# Design review: a nanobody against an Actinomycetes cupin domain

Target sequence: MTLHVHLQTARTVGTAAATMRTLASPSSEPTMPFAVWRTELPAGSRGPEHTIDVDQFVVVVEGVIDVTVERSTYVVRSGDGLKLPAGASRTVSASGPAAAATLTVGQPGARASVGDADPVLVPWTA

Starting nanobody (VHH): QVQLQESGGGLVQAGGSLRLSCAASGQTLSRYAIGWFRQAPGKEREFVALITPLFDATYYADSVQGRFTISRDNAETTVYLQMNSLKPEDTAVYYCAAILKPTWGREEDVDYWGQGTQVTVSS

This is the structural model for those sequences.
């Protein structure tokens, strides 16, 4: 069992909007009760509107993100966090001139959906 | 049922490019991740690349990172693997795979396989 997880060797998944690097999940440690991942957002990125079926908590570690939850928009700065309730619609953006990075923790095996579409597994949380 | 049909394999010189296609039946791409695996003679089948539904999240084996790109068409019926800067060690049969729970790109997680298409890279 390896206790020290190096970011450089973490499982990495990319989307058009962001890069996710998984630091902890059941895939690497089967008894792990949560998933933790770093998200890197290029300046100007805007992720899709979606829901997640479990609670998540995000902390901004670099830069600034804008998160719309339902109809409210939150500007979350480095050092601050935001609760992302299960079932609440959200959109995450890095609207400023600089890239942003976050750390997120949540229950593993999260499923995401858009509108009434069937939920799909979010791979960086498993 | 999921049916996967590969095409686009062939012979190419080192440094060249090839694009593989995987046509998927029905609504496969809305629910399944589609991946590519490859098998060289005498070796185990190994993961190459994967694209997921919803977010179009992609990830790649270290050996192909930066050279290969996985994508899907707008109709969401076909997944492509663009292979650039090909090397002789990329020679293999390439298989399309459908995966409902895509975690570490593991062969045992594959739910459905295509028939395979040969890629040969000459020096």
């Amino acid at each position: 069992m390896t206790l020290h997880v190096h970011l450089q060797t973490a499982r990495t998944v990319g989307t058009a909007a962001a890069t996710m690097r998984t630091l902890a999940s059941p895939s690497s440690e089967p008894t792990m009760p949560f998933a933790v991942w770093r998200t890197e957002l290029p300046a100007g990125s805007r992720g899709p509107e979606h829901t997640i079926d479990v609670d998540q908590f995000v902390v901004v570690v670099e830069g600034v993100i804008d998160v719309t939850v339902e109809r409210s928009t939150y500007v979350v700065r480095s050092g601050d966090g935001l609760k992302l309730p299960a079932g609440a619609s959200r959109t995450v953006s890095a609207s400023g001139p600089a890239a942003a990075a976050t750390l997120t923790v949540g229950q593993p095996g999260a499923r995401a959906s858009v509108g009434d579409a069937d939920p799909v597994l979010v791979p960086w949380t498993a | 049922q999921v049916q996967l049909q590969e095409s686009g394999g062939g012979l190419v010189q080192a440094g060249g490019s090839l694009r593989l296609s995987c046509a998927a039946s029905g609504q496969t791409l809305s629910r399944y991740a589609i991946g590519w695996f490859r098998q060289a003679p005498g070796k185990e089948r190994e993961f190459v690349a994967l694209i997921t539904p919803l977010f179009d999240a992609t990830y790649y084996a270290d050996s192909v990172q930066g050279r290969f790109t996985i994508s899907r068409d707008n109709a969401e019926t076909t997944v492509y693997l663009q292979m650039n800067s090909l090397k002789p060690e990329d020679t293999a049969v390439y298989y399309c795979a459908a995966i409902l729970k895509p975690t570490w790109g593991r062969e045992e997680d594959v739910d459905y396989w295509g028939q395979g298409t040969q890629v040969t890279v000459s020096s």

The target is a cupin domain-containing protein from Actinomycetes, and the sequence may represent just one domain of it. The site combines a strand near the N-terminus, the loop bearing P48 and H50, and the C-terminal stretch.

In the starting design, CDR2 makes most of the contact. Its P53 lies against target V120, L54 against target A112, V114 and V120, and F55 against target P48, H50, A112 and W124. Binder T58 hydrogen-bonds to the backbone of target G14, while W104 in CDR3 rests on target R11.

All structures and outcomes here come from computational prediction, not measurement. Residues are numbered sequentially along each chain, not by an antibody scheme. Every swap is in the binder, and each variant is compared with the parent, the best design up to that point.

## 1. I99→V + K101→E

With I99→V + K101→E, both in CDR3, the variant ranks far higher than the starting design. Position 99 has no consistent target contact with either side chain. K101 only grazes target L121, whereas E101 forms a salt bridge with target R111. Elsewhere, binder Y59 gains contact with target P123, and binder F55 leaves target W124.

Replacing a positive charge with a negative one near an arginine is the likeliest source of the gain, although the swaps come together and V99 may contribute. Both are carried forward in the new parent.

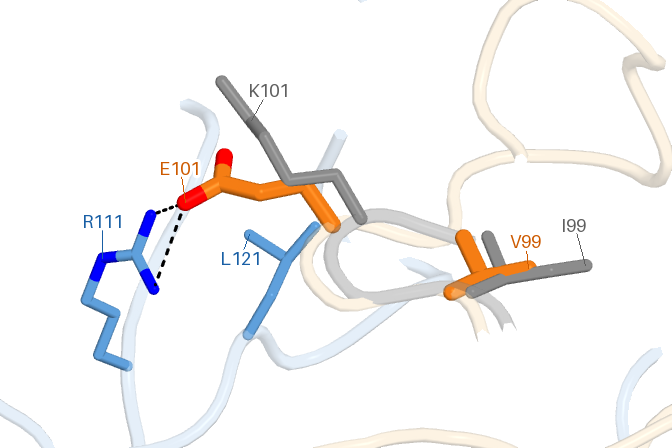
K101→E and I99→V with target R111 and L121, showing old side chains in gray, new ones in orange and target residues in blue. Throughout, dashed lines are the polar contacts of just the one model drawn; some don't hold up in repeat predictions, and the text doesn't count them.

## 2. L29→S

L29→S in CDR1 leaves the ranking essentially unchanged. Neither leucine nor serine keeps a steady hold on the target, which probably explains why a smaller, polar side chain makes so little difference. The parent keeps L29.

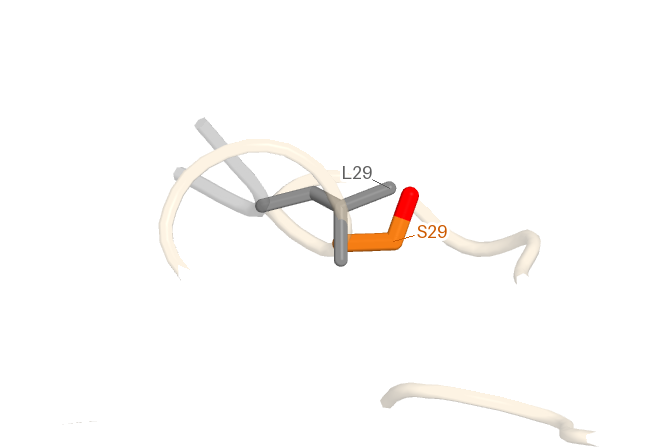
L29→S, with no target residue near enough to be drawn.

## 3. D56→F

The CDR2 swap D56→F underperforms in silico. Aspartate only skims target G14 and T15, and phenylalanine does the same, so the ring finds no new surface to cover. The contacts do not explain the decline, though a hydrophobic group left in solvent or a change in the loop's preferred shape could. D56 stays.

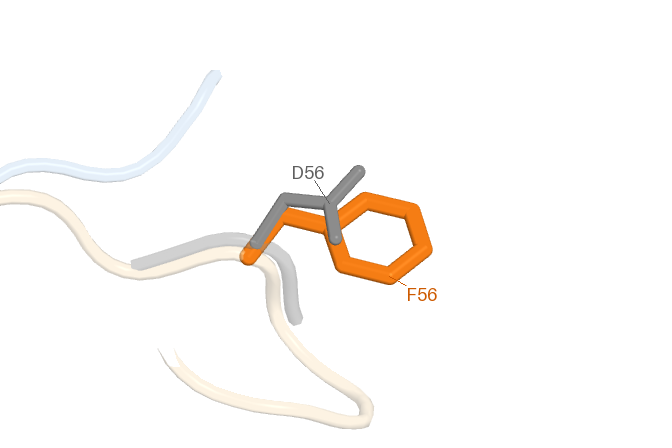
D56→F, with no target residue within drawing range.

## 4. A57→V

A57→V, also in CDR2, is predicted to be severely damaging. The parent's alanine sits in light contact with target V13, G14, T15 and W124. With valine, the complex cannot be modelled with confidence, so there are no new contacts to interpret.

Position 57 adjoins binder T58, whose backbone pairs with the target strand. A side chain branched at its first carbon may be too wide to let the chains approach so closely. The swap is dropped.

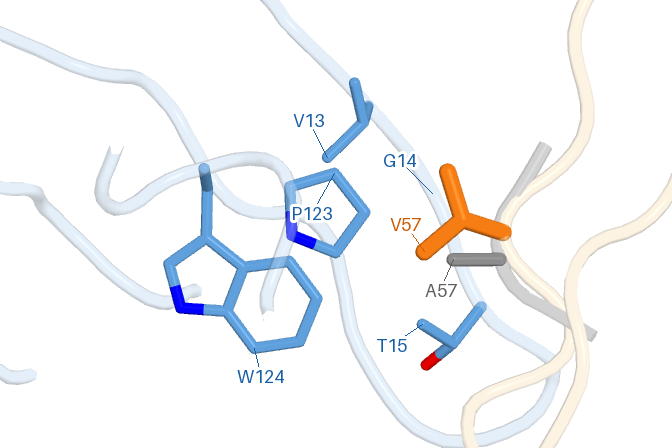
A57→V beside target V13, G14, T15, P123 and W124.

## 5. E101→W

The variant carrying E101→W in CDR3 is expected to be a much weaker binder. Glutamate's salt bridge to target R111 gives way to tryptophan lying against target R111 and L121, and binder F55 regains target W124.

An aromatic ring can stack favorably on arginine, but here the added surface appears to be a poor substitute for an opposite charge. Since V99 is present in both designs, this comparison supports a role for the glutamate itself. E101 is retained.

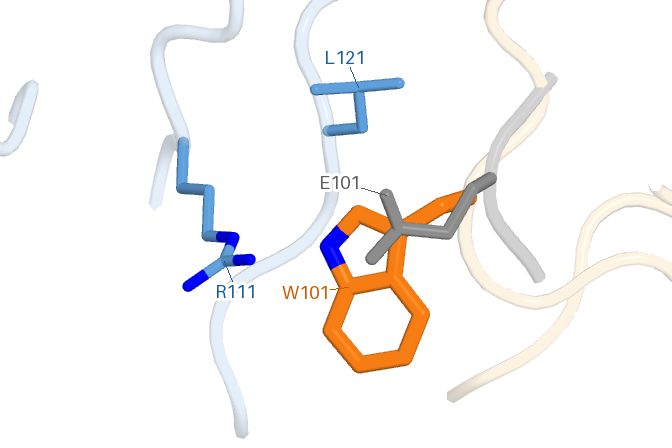
E101→W with target R111 and L121.

## 6. S30→Y

S30→Y in CDR1 ranks lower than the parent. Serine makes no lasting target contact, and tyrosine reaches just far enough to brush target V120. So marginal a contact may not repay the cost of accommodating a large ring, but the cause is unclear. The parent keeps S30.

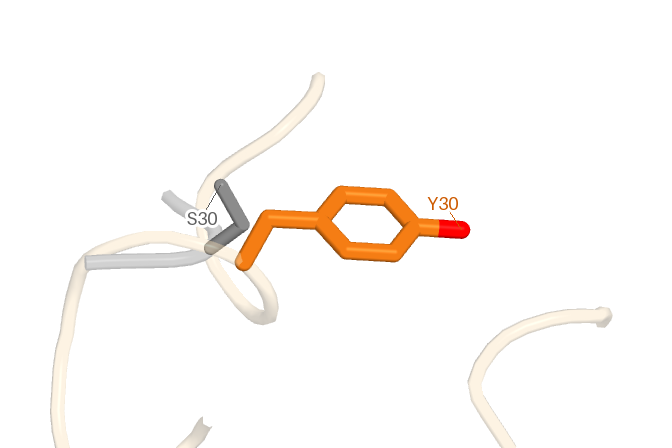
S30→Y, with no target residue close enough to appear.

## 7. T58→S + W104→L

Together, T58→S in CDR2 and W104→L in CDR3 are predicted to be damaging. Serine preserves the backbone-to-backbone hydrogen bond with target G14 and adds another bond to that residue's backbone. Leucine stays against target R11, as tryptophan does, and also meets target S27.

No contact partner disappears at either position, so the reason is not obvious. Leucine lacks the flat aromatic face that suits an arginine, and serine favors an extended backbone less than threonine does. Either could matter, and neither swap is kept.

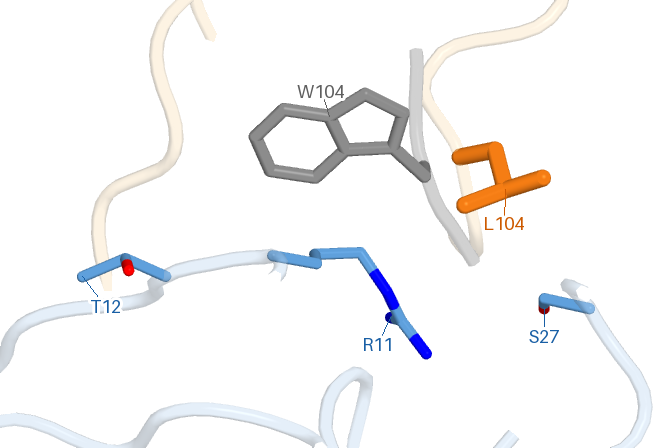
W104→L with target R11, T12 and S27.

## 8. T103→L

With T103→L in CDR3, the design is expected to be a weaker binder. Threonine sits against A126, the target's last residue, while leucine makes only glancing contact with A126 and target L121. Binder F55 picks up target W124, but that does not rescue the variant. The compact, polar threonine seems to fit this edge of the site better than a longer hydrophobic chain, and it stays.

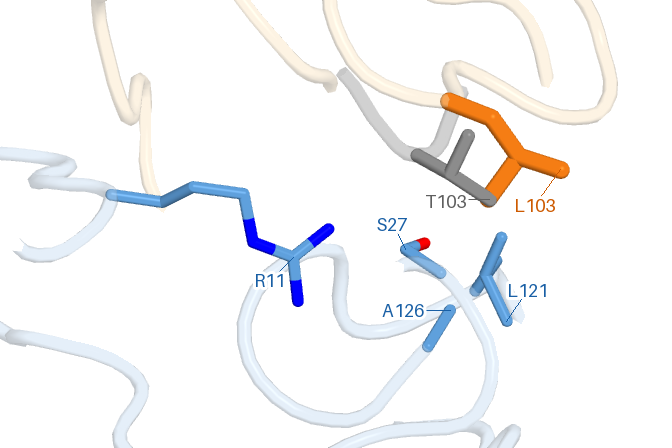
T103→L among target R11, S27, L121 and A126.

## 9. L54→S

L54→S in CDR2 underperforms the parent in silico. Leucine spans target A112, S113, V114 and V120, of which serine keeps only V114. Neighboring binder F55 shifts as well, leaving target P48 and H50 for V120, P123 and W124.

Serine is probably too short to cover this largely nonpolar patch, and the rearrangement of F55 does not make up the difference. L54 remains.

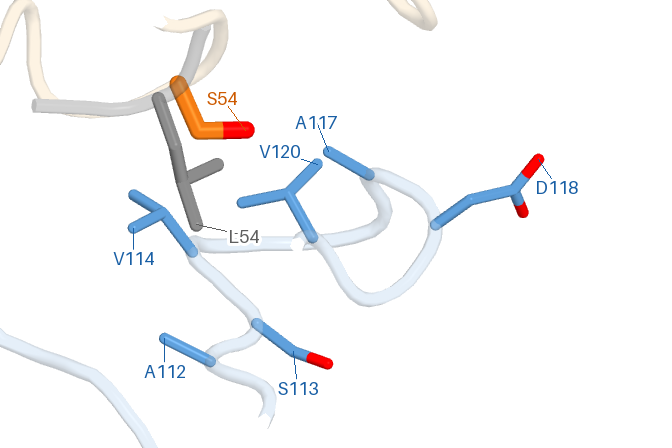
L54→S near target A112, S113, V114, A117, D118 and V120.

## 10. F55→V + Y59→L

The CDR2 pair F55→V + Y59→L ranks far lower. In the parent, F55 nestles against target P48, H50 and A112, and Y59 covers target V13 and P123. The variant yields no reliable binding arrangement.

Aromatic rings make good partners for proline and histidine, and smaller aliphatic side chains may fail to fill the same space. Because both rings go at once, the loss cannot be assigned to either. The parent keeps both.

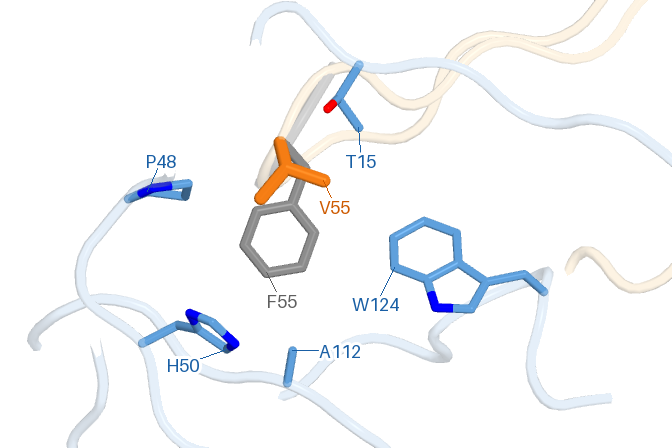
F55→V with target T15, P48, H50, A112 and W124.

## 11. R31→Y + A57→T

Combining R31→Y in CDR1 with A57→T in CDR2 is predicted to be highly damaging. The parent's R31 lies against target D118, and its A57 lightly meets target V13, G14, T15 and W124. After the swaps, the binder's placement is too uncertain to read contacts from.

Threonine is branched like valine, which is very costly by itself at position 57, so crowding there could be explanation enough. Removing a positive charge beside D118 may add to the loss. Neither swap is carried forward.

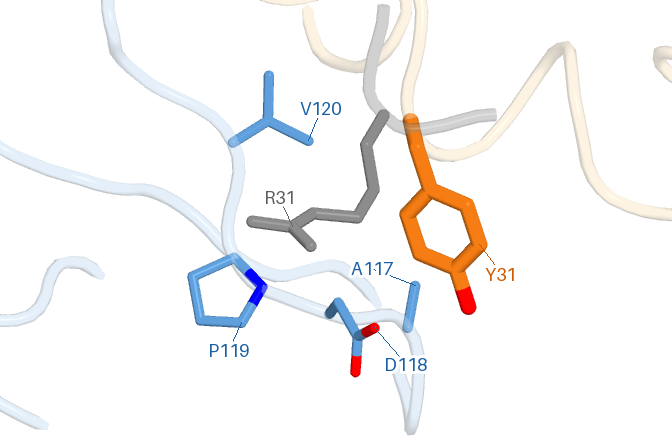
R31→Y near target A117, D118, P119 and V120.

## 12. A57→D

A57→D on its own underperforms by a wide margin in silico. Alanine's light contacts with target V13, G14, T15 and W124 give way to a complex with no trustworthy arrangement. Aspartate is larger than alanine and would bring a charge into a close space with no positive partner among those residues. Both size and the cost of shedding water probably count against it, and the swap is discarded.

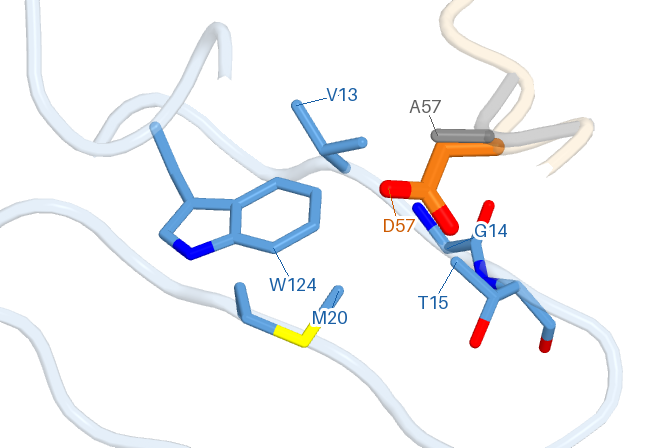
A57→D laid onto the parent's pose, with target V13, G14, T15, M20 and W124.

## 13. L54→Q

L54→Q in CDR2 is predicted to be tolerated, ranking about level with the parent. Glutamine gives up leucine's contacts with target A112, S113 and V114 but keeps V120, reaches A117 and hydrogen-bonds to the backbone of D118. Binder F55 also gains target V120.

Set beside serine, this suggests that reach matters more here than strict hydrophobicity: a polar side chain can serve if it is long enough to find compensating contacts. With no clear gain, L54 stays.

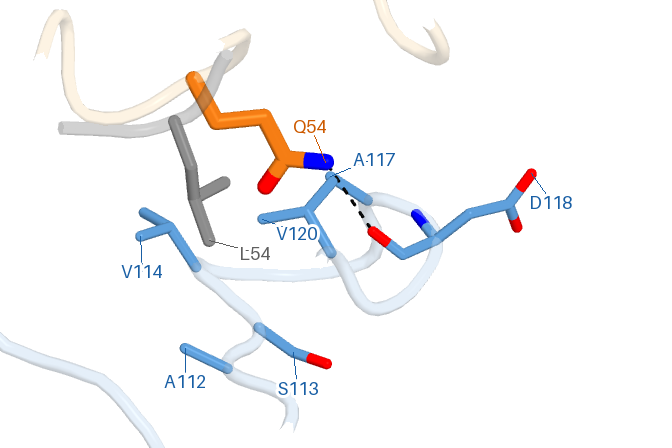
L54→Q near target A112, S113, V114, A117, D118 and V120.

## 14. A57→S

The variant with A57→S in CDR2 is expected to be a stronger binder. Serine keeps alanine's light contacts with target V13, G14, T15 and W124 and also grazes P123. The surrounding loop resettles: binder L54 trades target S113 and V114 for V122, and binder F55 trades target A112 for T15.

Serine is small, unbranched and neutral, so it plausibly fits where valine, threonine and aspartate appear not to. No hydrogen bond from its hydroxyl is evident, and the benefit may come from the reseating of the loop. This variant becomes the parent.

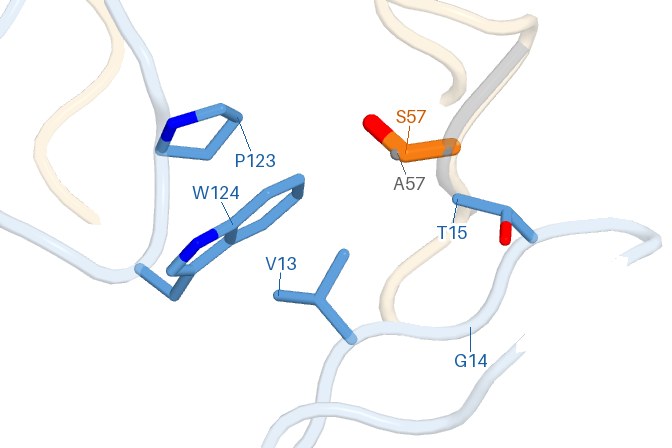
A57→S beside target V13, G14, T15, P123 and W124.

## 15. T52→Y

T52→Y in CDR2 outperforms its parent in silico. Both side chains rest on target P123, and with tyrosine present, binder F55 gains contact with target W124.

A broad aromatic face is well suited to lying over a proline ring, so the likely benefit is a better fit to the same partner. The F55 contact is a less convincing explanation, since it also appears in lower-ranking variants. Y52 joins S57 in the parent.

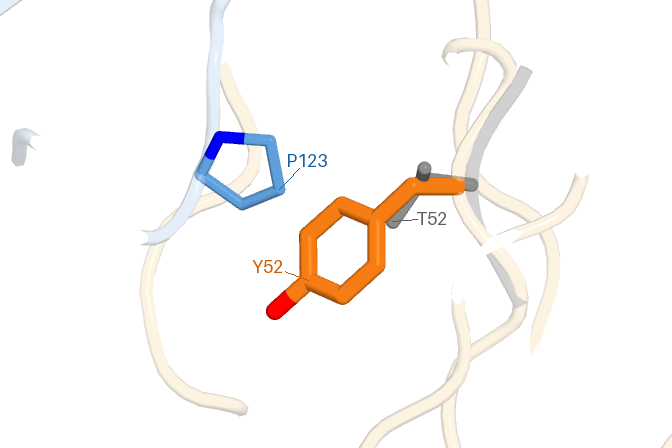
T52→Y with target P123.

## 16. L54→Y + D56→F

L54→Y + D56→F, both in CDR2, gives a variant expected to be a far weaker binder. Tyrosine retains leucine's contacts with target A112, V120, V122 and W124, adds P123 and hydrogen-bonds to H50. Phenylalanine, like aspartate, only skims target G14. Meanwhile, binder F55 loses target T15 and W124.

The tyrosine may be making its contacts at the expense of F55. However, D56→F is unfavorable by itself in an earlier parent, so the loss cannot be pinned on position 54 alone. Neither swap is kept.

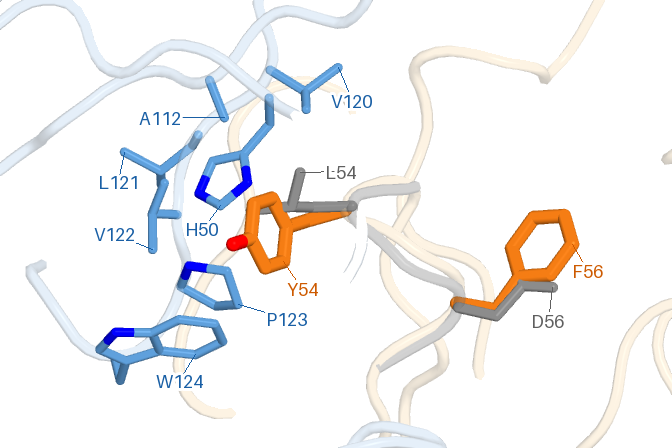
L54→Y and D56→F with target H50, A112 and V120 through W124.

## The resulting design

The best design overall is variant 15, which carries T52→Y + A57→S + I99→V + K101→E. It ranks far higher than the starting nanobody, and its interface is predicted with confidence.

Final sequence: QVQLQESGGGLVQAGGSLRLSCAASGQTLSRYAIGWFRQAPGKEREFVALIYPLFDSTYYADSVQGRFTISRDNAETTVYLQMNSLKPEDTAVYYCAAVLEPTWGREEDVDYWGQGTQVTVSS

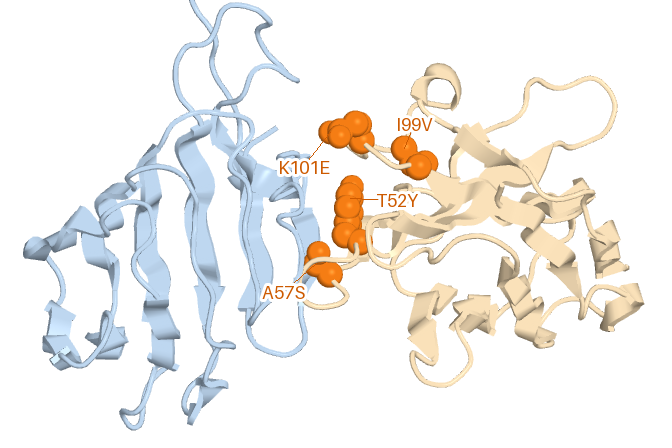
The whole final complex, with the target in pale blue, the binder in pale orange and side chains that differ from the start as orange spheres.

## What this target wants from a binder

The predictions favor a CDR2 that fits closely over the target's nonpolar C-terminal stretch. In the final design, binder Y52 covers target P123, P53 meets V120, and L54 lies against A112, V120, V122 and W124. Binder F55 spans target T15, P48, H50, V114 and W124. An aromatic ring is favored at 52 and a medium-length side chain at 54, where glutamine does about as well as leucine. The rings at 55 and 59 are best kept, although they are only tested as a pair.

Along the target strand, binder T58 pairs its backbone with G14. Position 57 beside it appears to need a small, unbranched, neutral residue, with serine preferred to alanine.

In CDR3, the predictions favor glutamate at 101, opposite target R111, and threonine over leucine at 103. Binder P102 rests on target L121. Binder W104 contacts target R11, V13, S27, P123 and W124 and hydrogen-bonds to S27 and the backbone of A126, though no variant isolates its contribution. In CDR1, R31 lies against target D118 but also near the like charge of R111, and its net value is unresolved.

The modelled outcomes argue against branching or negative charge at 57, a side chain as short as serine at 54, and trading the salt bridge at 101 for bulk. They also discourage large rings at 30 and 56, where these scarcely reach the target.